User: The target is the bacterial ribonuclease VapC: MIFLDTSAIYALADKADTNHMVAHNKFEEVLKSGETFLLHNYILLESAALLQARLGLPSALLFLKDAKSFEVEWVDLDLHEEAAKSLERIGKRGISLVDCTSFLVMRRKGVQEVLAFDPDFHDQGFTIY

The starting nanobody, numbered sequentially along its chain, is: QVQLVESGGGLVQAGDSLRLSCAASGRTDGIAEMGWFRQAPGKERERVASIISIGDYPDYADSVKGRFTISRDNAKRTLYLQMNTLKPEDTAVYYCAAQGMGSPYYWGQGTQVTVSS

All structures and binding effects here are computed predictions, not experimental measurements.

What does E33A do in the binder's CDR1?

Expert: E33 rests against target L31. The swap is computed to be favorable and enters the working design. Alanine only grazes L31, so the benefit probably comes from removing a charge beside a hydrophobic side chain.

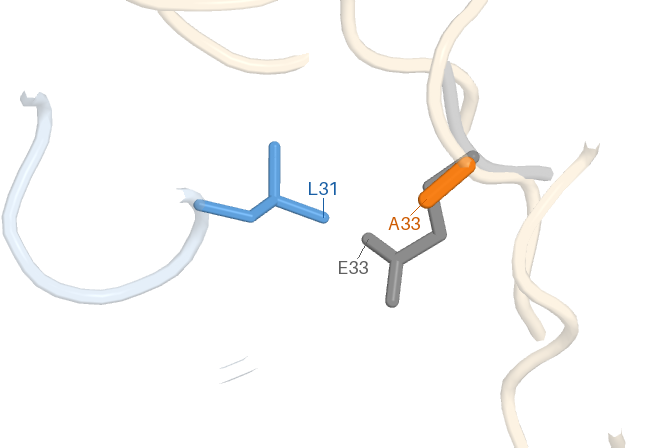
E33A beside target L31, with the old side chain gray, the new one orange and target residues blue. Here and below, any dashes link polar atoms that lie close in one sampled model; the text goes by what most predictions agree on, which may be fewer bonds.

User: What about G30L in the same loop?

Expert: The backbone of G30 hydrogen-bonds to target S69. Leucine is computed to be strongly unfavorable, so glycine stays. No reliable binding pose emerges, perhaps because the loop needs glycine's small size or flexibility.

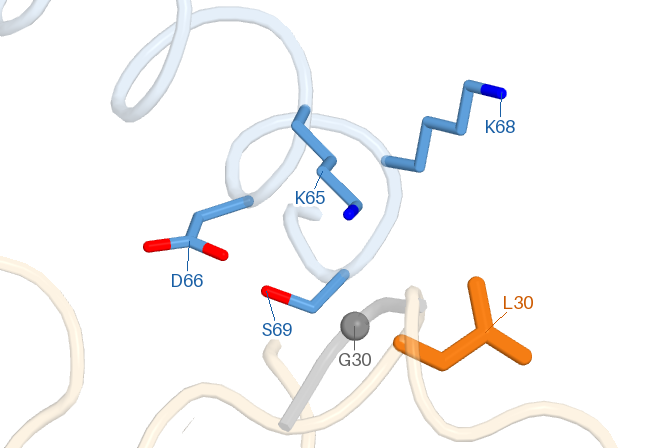
G30L with target K65, D66, K68 and S69.

User: How does Q99F in CDR3 fare?

Expert: Q99 lies against target L31. This trial is computed to be very unfavorable, and Q99 remains. The variant cannot be placed with confidence; a rigid ring may not fit where flexible glutamine does.

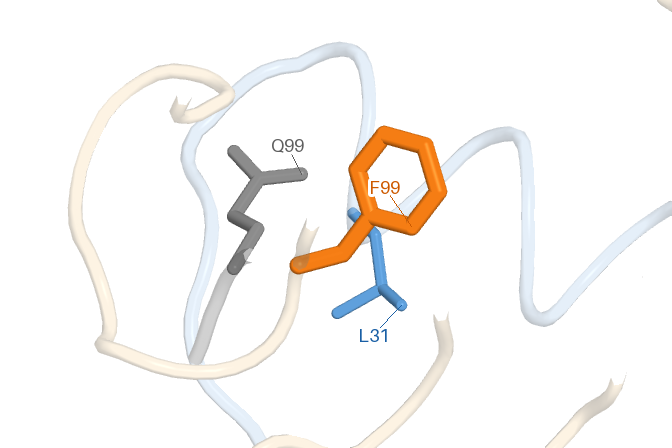
Q99F beside target L31.

User: And A32E in CDR1?

Expert: A32 just brushes target F27, L31 and S69. Glutamate is computed to be highly unfavorable and is dropped. There is no dependable pose, but burying a charge against F27 and L31 would plausibly be costly.

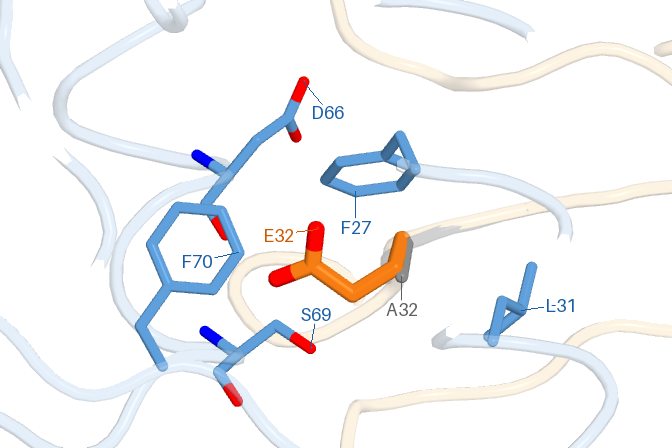
A32E laid onto the earlier design's pose, with target F27, L31, D66, S69 and F70.

User: What about A32V?

Expert: From the same lightly touching alanine, this swap is computed to be strongly favorable, making the working design E33A+A32V. Valine nestles against target F27, L31 and D66, although binder I54 loses target F70 and binder M101 loses target V30. It likely fills a mostly hydrophobic gap that alanine leaves open.

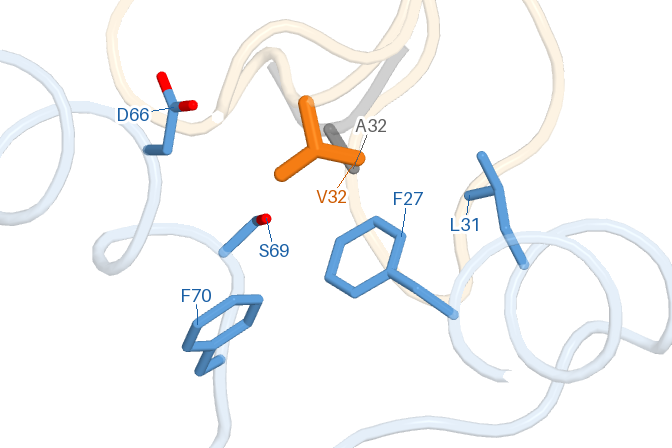
A32V among target F27, L31, D66, S69 and F70.

User: What happens with G102A in CDR3?

Expert: G102 skims target G34, E35 and T36. The swap is computed to be neutral and is not kept. Alanine makes the same faint contacts, so its methyl group apparently adds little.

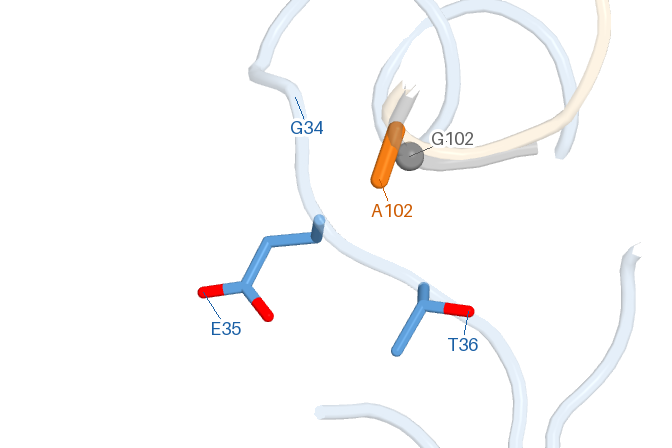
G102A near target G34, E35 and T36.

User: And I52S in CDR2?

Expert: I52 sits against target H24 and F27. Serine is computed to be very unfavorable, so isoleucine stays. No convincing complex is predicted, probably because a small polar group cannot replace the hydrophobic cover over those rings.

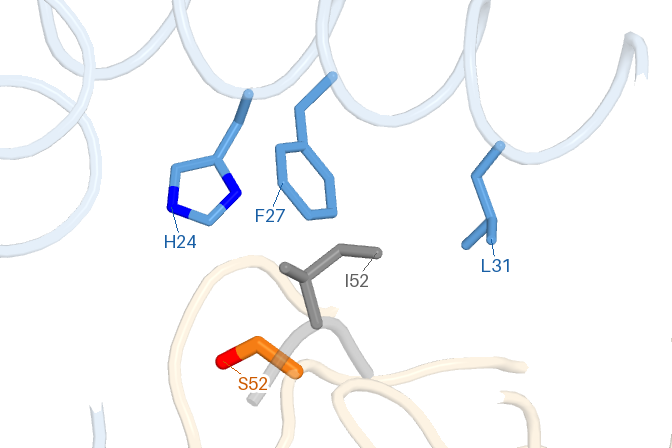
I52S laid onto the earlier design's pose, with target H24, F27 and L31.

User: Next door, what does S53V do?

Expert: S53 hydrogen-bonds to target D66. Computed to be strongly unfavorable, the swap is discarded. Valine touches D66 but cannot donate that bond. Binder I31, I52 and I54 gain contacts with target S69, E28 and F70, respectively, while binder D29 loses its packing and salt bridge with target K68, and binder G30 its backbone bond to target K65. Replacing the hydroxyl seems to disturb CDR1 too.

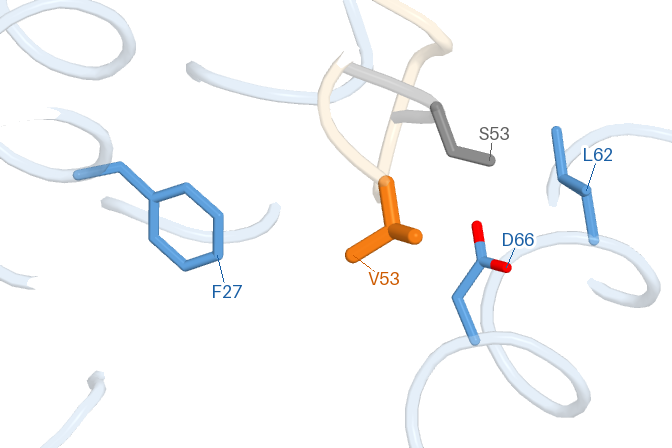
S53V with target F27, L62 and D66.

User: How about D56N, also in CDR2?

Expert: D56 has only marginal contact with target K15. The computed effect is neutral, and aspartate remains. Asparagine is just as peripheral, suggesting that the charge matters little here.

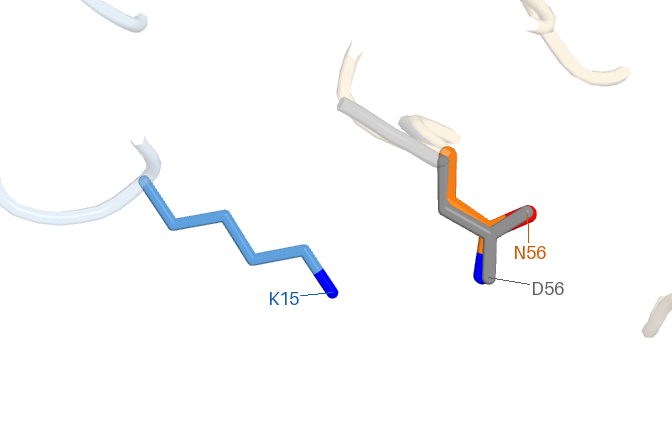
D56N near target K15.

User: What does S53F give?

Expert: It replaces the serine bonded to target D66, and is computed to be highly unfavorable, so S53 stays. The ring leans on D66, binder R72 gains a salt bridge to that residue, and binder I54 regains target F70. However, the same D29 and G30 contacts vanish as with valine. Both results suggest that this site needs a small hydrogen-bond donor.

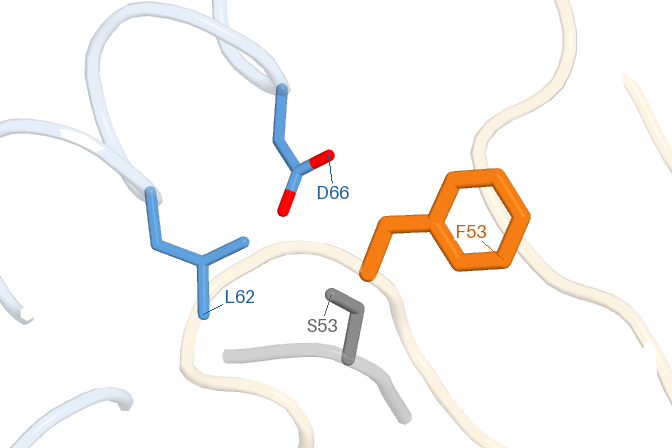
S53F with target L62 and D66.

User: Back in CDR1, what about D29E?

Expert: D29 lies against target K68 and forms a salt bridge with it. This trial is computed to be neutral, leaving the working design unchanged. Glutamate contacts target K65 and K68 without the bridge, which may be dispensable or offset by the added packing.

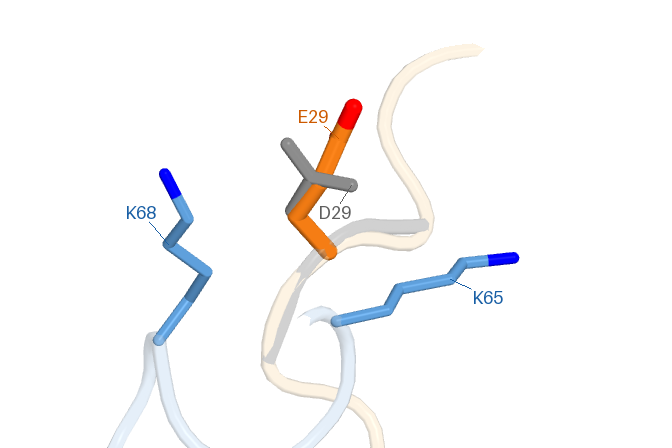
D29E with target K65 and K68.

User: And M101H in CDR3?

Expert: M101 is surrounded by target F27, L31, T36, F37, S69 and F70, with a backbone hydrogen bond to S69. Histidine is computed to be strongly unfavorable and is set aside. No trustworthy pose results. This largely hydrophobic pocket probably suits pliable methionine much better than a polar ring.

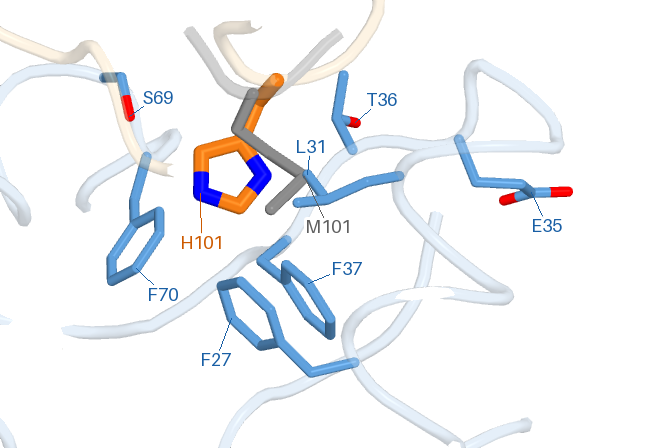
M101H among target F27, L31, E35, T36, F37, S69 and F70.

User: What is the effect of T28D in CDR1?

Expert: T28 hydrogen-bonds to target K65. Essentially no change is computed, so threonine is retained. Aspartate forms a salt bridge with K65, apparently trading one polar interaction for another of similar worth.

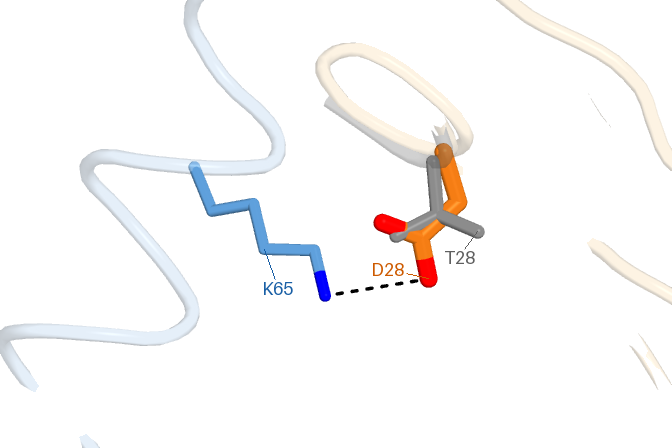
T28D beside target K65.

User: How does I54L in CDR2 compare?

Expert: I54 contacts target L12, A13 and D66, and its backbone bonds to target H24. The swap is computed to be neutral and is not adopted. Leucine keeps L12 and A13 but exchanges the others for target L62 and F63, while binder Y57 loses target M21. The gains and losses seem to cancel.

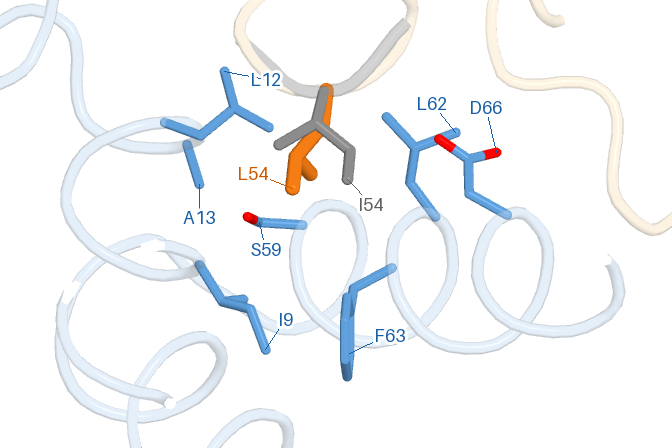
I54L with target I9, L12, A13, S59, L62, F63 and D66.

User: What about P58T in that loop?

Expert: P58 makes no consistent contact with the target. Threonine is computed to be favorable, and the working design becomes E33A+A32V+P58T. T58 has no steady contact either, but binder G55 and D56 gain backbone hydrogen bonds to target K15. Removing proline's constraint may let the loop settle closer.

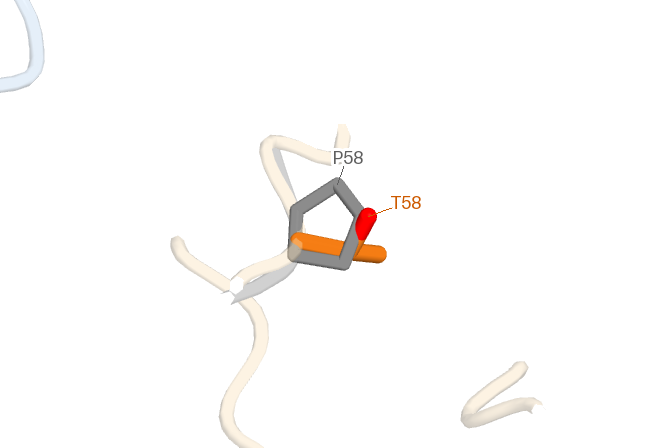
P58T, with no target residue near enough to be drawn.

User: What does G30D do in CDR1?

Expert: G30 now makes backbone hydrogen bonds to target S69 and to the backbone of target K65. Aspartate is computed to be unfavorable and is not kept. It presses on S69 and retains that bond, but loses the one to K65. Binder I31 and I54 gain backbone bonds to target K65 and D66, respectively, and binder R47 no longer sits near like-charged target K32. Yet binder T28 loses its K65 bond and binder V32 loses target L31, suggesting that the added side chain displaces CDR1.

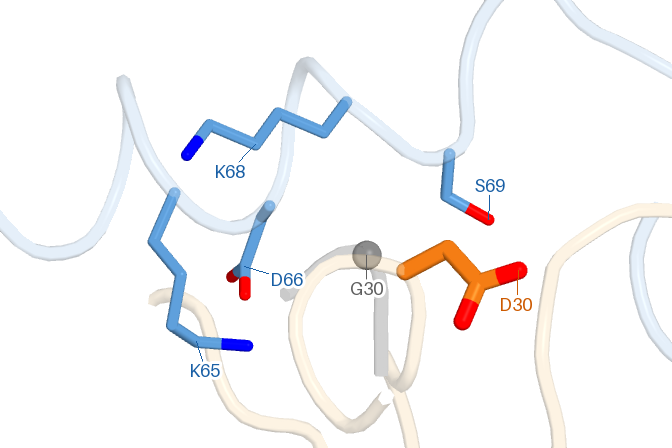
G30D with target K65, D66, K68 and S69.

User: And G30L on this working design?

Expert: Replacing the same glycine, bonded to target K65 and S69, is computed to be unfavorable, though less severely than in the earlier G30L trial. Glycine stays. Leucine touches target K68 and keeps the S69 bond, while binder I54 and Q99 gain hydrogen bonds to target D66 and L31, respectively. The binder loses the K65 bonds from positions 28 and 30, the D29 salt bridge and the V32 contact with L31. Again, the loop seems to fit best with glycine.

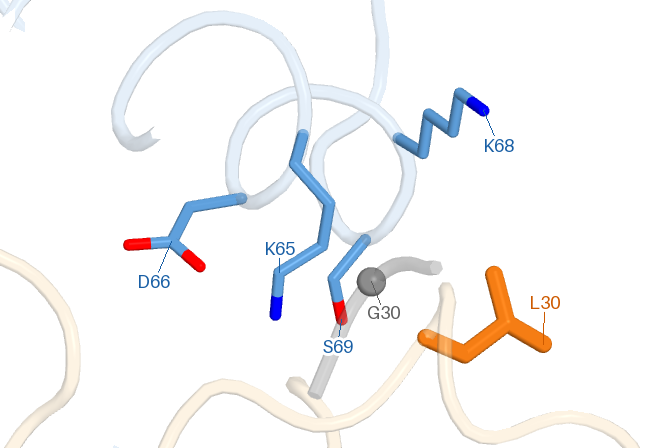
G30L alongside target K65, D66, K68 and S69.

User: Which design is best overall, and what does this target want?

Expert: The best is E33A+A32V+P58T, computed to be much more favorable than the start: QVQLVESGGGLVQAGDSLRLSCAASGRTDGIVAMGWFRQAPGKERERVASIISIGDYTDYADSVKGRFTISRDNAKRTLYLQMNTLKPEDTAVYYCAAQGMGSPYYWGQGTQVTVSS

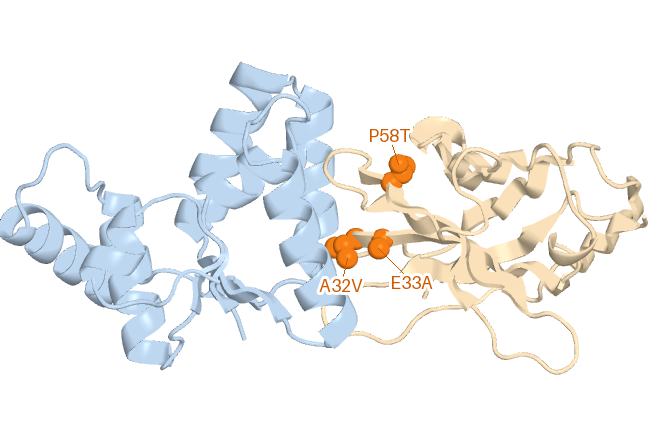
The final complex, with the target pale blue, the binder pale orange and the side chains of E33A+A32V+P58T as orange spheres.

The predictions favor hydrophobic cover over target F27 and L31: valine at binder position 32, isoleucine at 52, and flexible methionine at 101, which also reaches target F37 and F70. Beside L31, they prefer alanine to glutamate at binder position 33 and glutamine to phenylalanine at 99.

Around that core, they favor binder S53 for its hydrogen bond to target D66, and binder G30 for backbone bonds to target K65 and S69. Threonine at 58 appears to help indirectly, by letting CDR2 bond to target K15. Binder positions 28, 29, 54, 56 and 102 tolerate the modest swaps tried, without gain.

They argue against charged or polar replacements in the hydrophobic core, larger nonpolar residues at 53, and added side chains at 30.